Editing a nanobody against a Moorena SCP domain protein

A phenylalanine on a beta strand, next to a helix that runs into an acidic patch, is the landmark of this site on the SCP domain-containing protein from unclassified Moorena. All structures and binding outcomes here come from computation, not measurement.

Target sequence: MANNSAQSWANHLASNGIFKHSNTNNVGENLFVSYTTASSVDTATLANQAVTNWYEEVSDYDYANPGFSGKTGHFTQVVWKNSTQLGCGAAQGVKTIQGRQYNAFYVVCQYGPAGNVLGQFPNNVMKP

Starting nanobody: QVQLQESGGGLVQAGGSLRLSCAASGSISSSAVMTWYRQAPGKQREWVATMFSNGRTDYASSVEGRFTLSRDNAKNTVYLQMNSLKPEDTAVYYCNLLQGGVSYWGQGTQVTVSS

Here is the predicted structure of the unmutated complex.
């Protein structure tokens, strides 16, 4: 897993003002975007927000009924035991929302091997 | 789409108190995280306090013991009670909400603490 792939996708999102998965084969992927009027965002703040946003889905995860959900998929990828490689990239673009222009700061992280595989949640998403 | 509106800012003497509100509208996730940041003139925006989805709170050391987060039963409003205010607390205070891979920012509310 190379940071180049995640960075290339972050650049693509920023250049096109879009927010969608790359569908890169054999990787899991978490996406994050921050819309703000601030001209810059400290990288540590951006990274902390991304991880916090993704992990906090743990509050919706039901360990008694493990599986995939759109509400918990970021969390389960973050903690996926068998995902042993991580590459991340970040990029800045612009986005107009309801007639107002914002800077858009993207974070893309890709995980190898991909997580969120049906049938594998109990062994990869462990109770604390 | 989520929209955030801060309120409660103003001018207050050192040692005084203010209560900031951040009201969120739109579809709010049960895993949402609400955070206060502030930005003083000429400085970078700094983290102040975070309310996690389970109600746990965490504070910057510069405000711990003086600032308290709370949440309305309606669950769409977070409050920042600011006590024992100091001139160095003067800043624009911004509310932030994290959910679903997206960070949302309010427009900010000015807090000015005079000596």
């Amino acid at each position: 897993m190379a940071n180049n792939s995640a960075q290339s996708w972050a650049n693509h999102l920023a250049s096109n003002g879009i927010f969608k998965h790359s569908n890169t084969n054999n990787v899991g992927e978490n996406l994050f975007v921050s819309y703000t009027t601030a001209s810059s965002v400290d990288t540590a703040t951006l990274a902390n927000q991304a991880v916090t946003n993704w992990y906090e889905e743990v509050s919706d995860y039901d360990y008694a009924n493990p599986g995939f959900s759109g509400k918990t998929g970021h969390f389960t990828q973050v903690v996926w035991k068998n995902s042993t490689q991580l590459g991340c990239g970040a990029a800045q673009g612009v986005k107009t929302i309801q007639g107002r222009q914002y800077n858009a700061f993207y974070v893309v992280c890709q995980y190898g091997p991909a997580g969120n595989v049906l049938g594998q949640f109990p062994n990869n998403v462990m109770k604390p | 789409q989520v929209q955030l509106q801060e309120s409660g800012g103003g001018l207050v003497q050192a040692g005084g108190s203010l209560r900031l509100s951040c009201a969120a509208s739109g579809s709010i996730s049960s895993s949402a995280v609400m955070t206060w940041y502030r930005q003083a003139p000429g400085k970078q925006r700094e983290w102040v306090a975070t309310m996690f989805s389970n109600g746990r709170t965490d504070y910057a050391s510069s405000v711990e013991g003086r600032f308290t987060l709370s949440r309305d039963n309606a669950k769409n409003t977070v409050y920042l009670q600011m006590n024992s205010l100091k001139p160095e607390d003067t800043a624009v205070y911004y509310c932030n909400l994290l959910q679903g891979g997206v960070s949302y920012w309010g427009q900010g509310t000015q807090v000015t603490v005079s000596s």

Numbering is sequential along each chain, not by an antibody scheme. The binder's CDR3 lies along the target strand from Phe32 to Thr36, while CDR1 and CDR2 face target Thr52, Glu56, Ser59 and Asp60. Each trial edits the incumbent, the best design so far, and is compared with it.

1. What does F52Y/S103T do to the starting design? Predicted binding is greatly reduced. In the incumbent, binder Phe52 rests against target Glu56, and binder Ser103 pairs its backbone with the target strand while hydrogen bonding to Ser34 and Gln49. Threonine's extra methyl may crowd that pairing, but the variant has no reliable pose, and neither edit is tested alone.

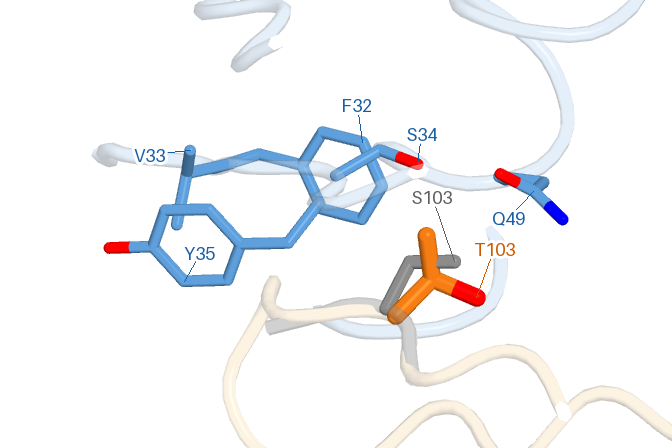
S103T is overlaid on the earlier pose, with the old side chain gray, the new one orange, and target Phe32, Val33, Ser34, Tyr35 and Gln49 blue. In every panel, a dashed line is a polar contact in that particular model; the text follows the consensus of the predictions, so the two can differ.

2. How does N96Y/S103R fare in CDR3? It sharply reduces predicted binding. Binder Asn96 and Ser103 both hydrogen bond to target Gln49 beforehand, and the edited nanobody cannot be placed with confidence. Tyrosine and arginine may be too large for the space these short polar residues occupy.

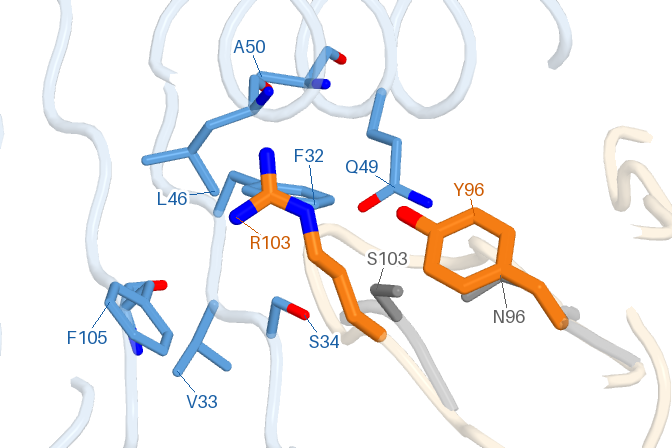
N96Y/S103R is laid onto the earlier pose near target Phe32, Ser34, Leu46 and Gln49.

3. What follows from S30G/F52W? Predicted binding is reduced by a wide margin. Glycine removes the hydroxyl of binder Ser30, a CDR1 residue that hydrogen bonds to target Asp60, and tryptophan enlarges the CDR2 ring lying against target Glu56. A looser loop or an oversized ring could be responsible, though no trustworthy pose shows which.

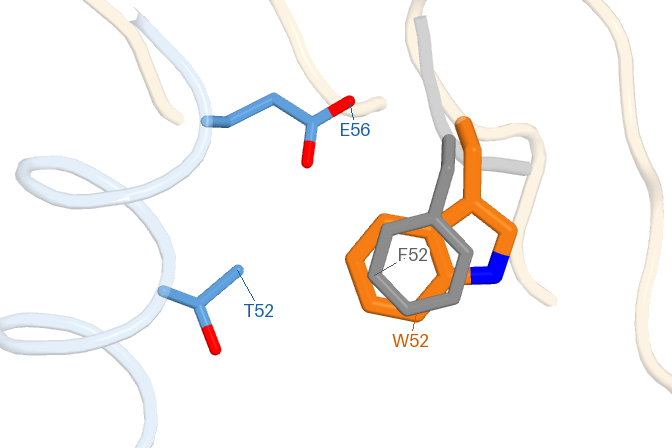
F52W appears beside target Thr52 and Glu56.

4. What is the effect of S31A/G101L? The result is a large reduction in predicted binding. Binder Ser31 only grazes the acidic patch, whereas binder Gly101 hydrogen bonds through its backbone to target Val33 and Asn53. The new contacts are uncertain, but a bulky leucine where CDR3 runs so close to the target is the likelier cause.

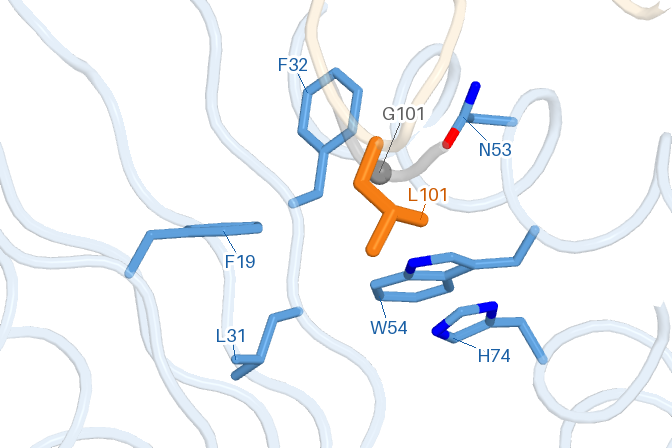
G101L is shown among target Phe19, Leu31, Phe32, Asn53, Trp54 and His74.

5. How do the aromatic rings of L98Y/G100F affect the design? They leave predicted binding much reduced. Binder Leu98 nestles between strand and helix, touching target Phe32, Gln49, Thr52 and Asn53, and the backbone of binder Gly100 bonds to that same asparagine. The variant finds no convincing placement, perhaps because the rings overfill the groove or reshape the loop.

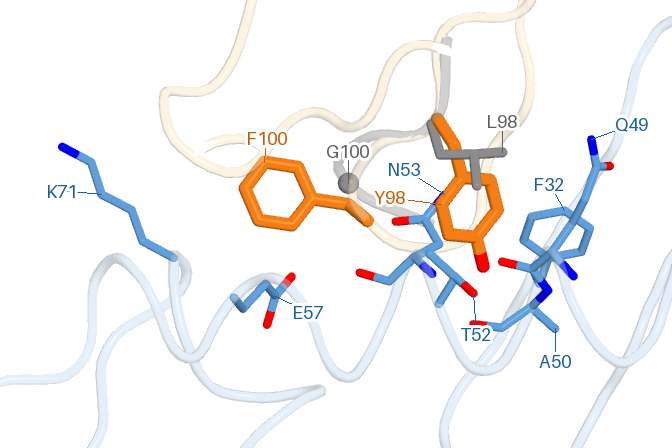
L98Y/G100F is superimposed on the earlier pose with target Phe32, Gln49, Thr52 and Asn53.

6. What happens with S31R/F52Y/N54R? Predicted binding is reduced. Before the edits, binder Phe52 lies against target Glu56, which binder Ser31 and Asn54 merely brush. Arginines would seem to suit such an acidic surface, but no dependable pose emerges, so the contacts cannot explain the loss.

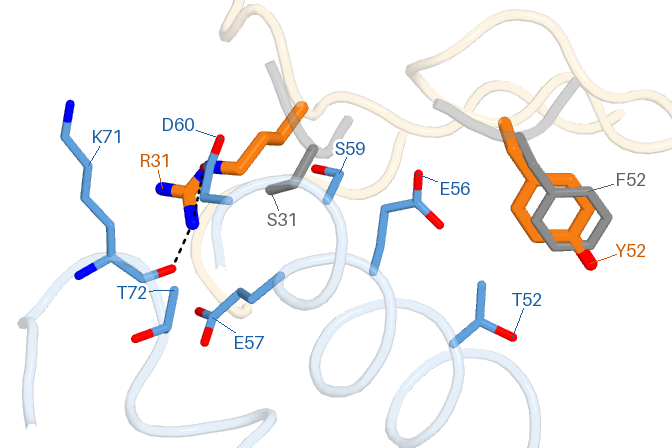
S31R/F52Y is drawn with target Thr52, Glu56, Glu57, Ser59 and Asp60.

7. Where does G101S/V102I leave the design? Predicted binding is essentially unchanged, and the incumbent stays. Binder Ser101 keeps glycine's backbone bonds, touches target Phe19, and hydrogen bonds to target His74 and the Leu31 backbone. Binder Ile102 covers target Val33 and Tyr35 as valine does, but loses the backbone bond to Asn53. Framework Tyr37 also meets target Thr45. The added contacts may simply be offset by that lost bond and by giving up glycine's flexibility.

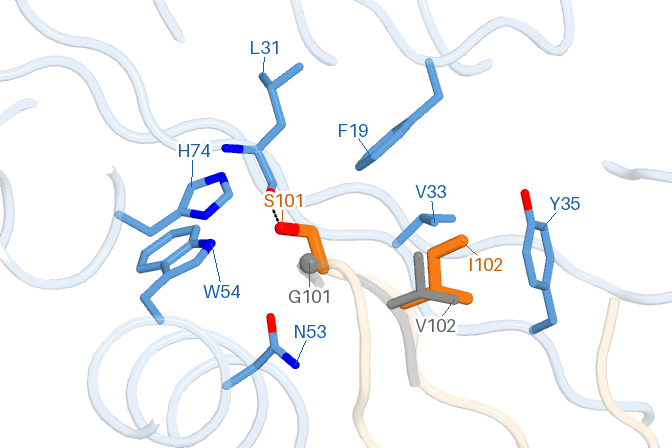
G101S/V102I is seen with target Phe19, Leu31, Val33, Tyr35, Asn53 and His74.

8. What comes of F52Y/N54R in CDR2? Predicted binding is greatly improved, and this design becomes the incumbent. Binder Tyr52 keeps the ring contact with target Glu56, while binder Arg54 lies against target Ser59, plausibly bringing useful positive charge near the acidic patch. The two edits share the credit. Trial 6 differs only by S31R, so that edit is unfavorable in this background.

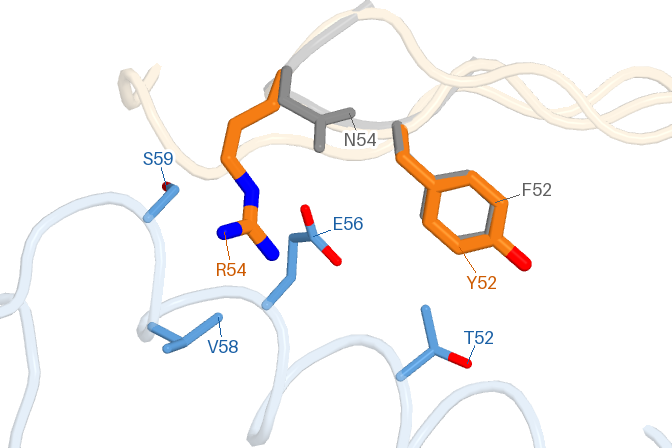
F52Y/N54R is pictured beside target Thr52, Glu56, Val58 and Ser59.

9. How does the design respond to the charges of S29K/G101E/S103R? Its predicted binding is heavily reduced. Binder Ser29 has only a glancing contact with target Asp60, but binder Gly101 and Ser103 hold CDR3 against the target strand. Long charged side chains may disrupt that pairing, although the variant's pose is too uncertain to confirm it.

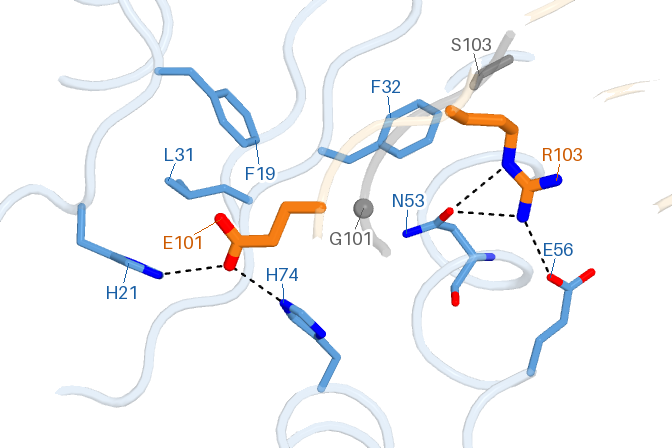
G101E/S103R is displayed with target Phe19, His21, Phe32, Asn53 and His74.

10. What does L98M/S103T bring? It brings a steep reduction in predicted binding. Binder Met98 stays on the target helix and gains a backbone bond to Asn53, but leaves Phe32. Binder Thr103 remains on the strand yet loses serine's bond to target Gln49. Binder Asn96 also lets go of Gln49, and binder Gly100 and Val102 lose their bonds to Asn53. Together, these modest edits appear to unsettle the loop's hydrogen bonding.

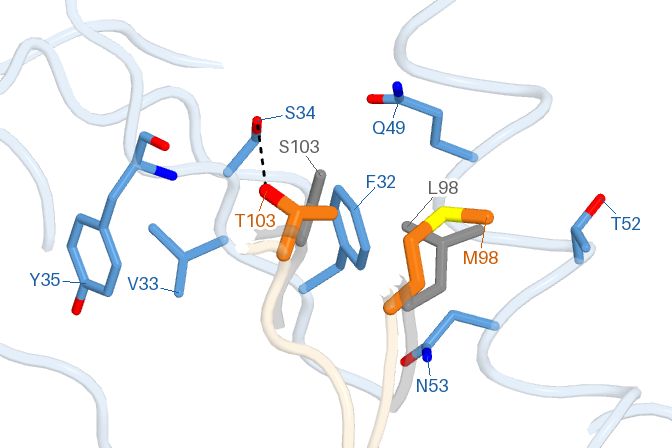
L98M/S103T is shown against target Phe32, Ser34, Tyr35, Gln49, Thr52 and Asn53.

11. How does V33I/R56K/V102F, with an edit in each CDR, turn out? Predicted binding is improved, and all three edits are carried forward. Binder Ile33 retains valine's contacts with target Thr52 and Glu56, and binder Lys56 hydrogen bonds to target Tyr55, where arginine has no steady partner. Binder Phe102 gives up target Val33 and Asn53 to sit among target Tyr35, Ile97 and Tyr102, a hydrophobic cluster that should suit a ring. The pose shifts: framework Tyr37 and Trp47 reach target Asn48, and binder Gly101 now pairs with target Tyr35. Binder Ser30 and Tyr37 lose their bonds to target Asp60 and Gln49, respectively, and binder Ser53 packs less against Glu56. No single edit can claim the gain.

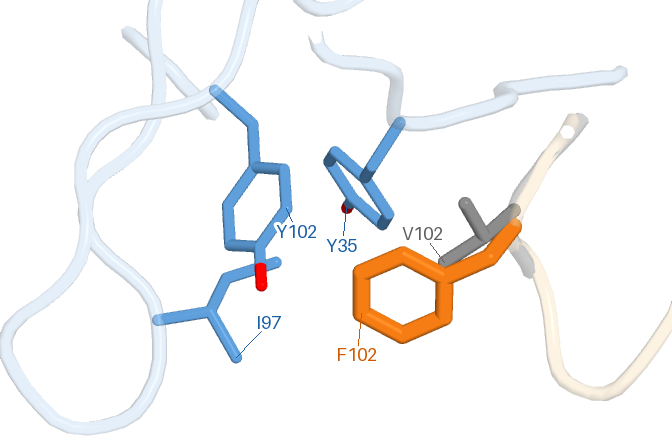
V102F is shown with target Tyr35, Ile97 and Tyr102, the old binder laid onto the new pose.

12. What results from I33M/G101A? The pair reduces predicted binding. Binder Met33 still touches target Thr52 and Glu56 and adds Asn53. Binder Ala101 keeps the backbone bond to target Tyr35 and now leans on that residue too. These contacts do not account for the decline, though methionine's flexibility or strain from replacing glycine might.

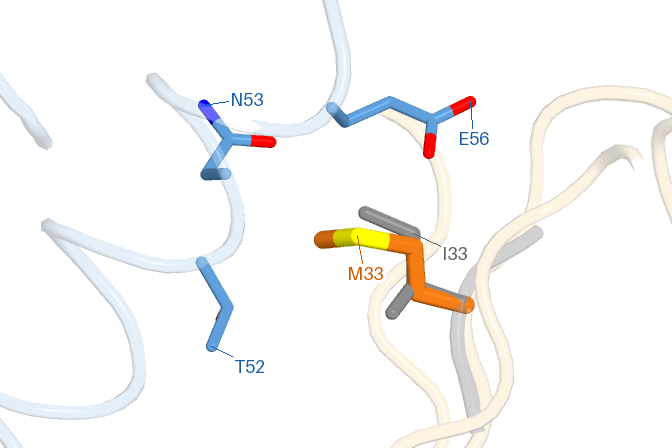
I33M appears with target Thr52, Asn53 and Glu56.

13. And what about Y52R/S103L? Predicted binding is strongly reduced. The incumbent's Tyr52 spreads over target Thr52, Tyr55 and Glu56, and its Ser103 bonds to target Tyr35, Thr36 and Gln49. With no credible pose for the variant, one can only infer that losing the ring, enlarging the serine, or both are costly.

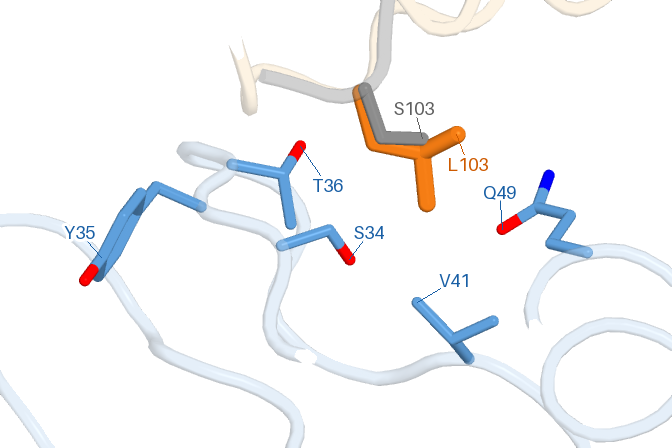
S103L is drawn near target Ser34, Tyr35, Thr36, Val41 and Gln49.

14. How does T35A/G101H compare with the incumbent? Its predicted binding is reduced. Binder Thr35 lightly touches target Asn48 and Thr52, whereas alanine makes no lasting contact, and framework Tyr37 stops packing against Asn48. Binder His101 keeps the pairing with target Tyr35, lies against it and target Val33, and bonds to the latter's backbone. Those gains may not repay the lost packing or the loss of glycine's freedom.

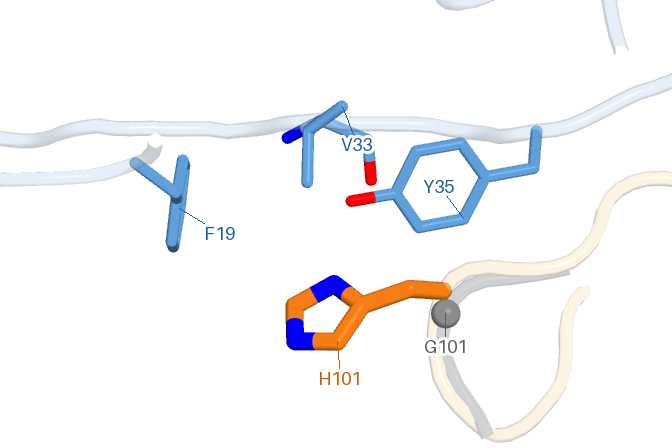
G101H is pictured with target Phe19, Val33 and Tyr35.

15. What does S31R/L98M do? It improves predicted binding and gives a new incumbent. Where serine only skims target Glu56, binder Arg31 forms salt bridges with Glu56 and Asp60 and a hydrogen bond to Ser59. Binder Leu98 touches only target Phe32 in the shifted pose, and methionine extends that to Gln49 and Thr52. Neither edit is isolated here. Both appear in earlier losing trials, so the shifted pose or their different companions may be what lets them fit.

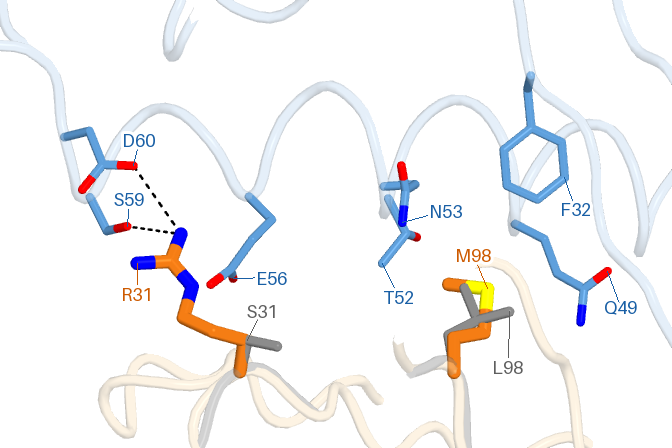
S31R/L98M is seen with target Phe32, Gln49, Thr52, Glu56, Ser59 and Asp60.

The best design overall carries S31R/V33I/F52Y/N54R/R56K/L98M/V102F. Its predicted binding is greatly improved over the start, and its interface is modelled with confidence.

Final sequence: QVQLQESGGGLVQAGGSLRLSCAASGSISSRAIMTWYRQAPGKQREWVATMYSRGKTDYASSVEGRFTLSRDNAKNTVYLQMNSLKPEDTAVYYCNLMQGGFSYWGQGTQVTVSS

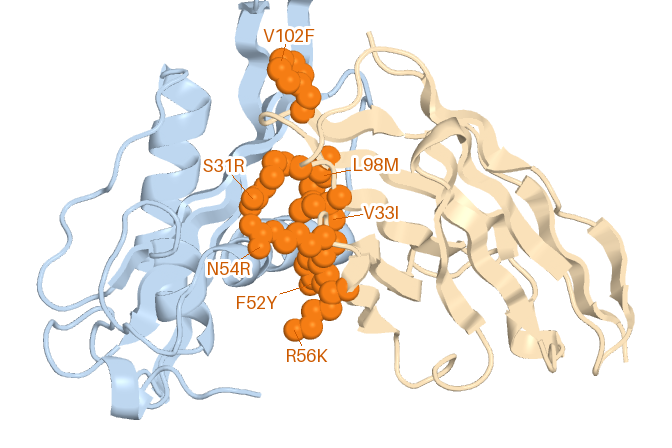
The whole final complex shows the target in pale blue and the binder in pale orange, with side chains that differ from the start as orange spheres.

So what does this target want from a binder? Along its strand, the predictions favor backbone pairing with target Tyr35 through small residues, binder Gly101 and Ser103, with binder Ser103 and Asn96 also bonding to target Gln49. Around these they favor hydrophobic side chains: binder Met98 between strand and helix, and aromatic Phe102 against target Tyr35, Ile97 and Tyr102. Binder Ile33 and Tyr52 cover the helix near target Thr52, supported by framework Tyr37 and Trp47 at target Asn48. At target Glu56 and Asp60, they favor a polar binder Ser53 and the positive charges of Arg54 and Arg31, though Arg31 depends on its background.

The predictions argue against enlarging binder Ser103, since every variant that does so fares far worse, and against replacing binder Gly101, where only a serine variant breaks even. Rings at binder positions 98 and 100, and tryptophan or arginine at 52, also appear only in losing designs. Because these edits always arrive with others, each warning is a pattern rather than an isolated effect.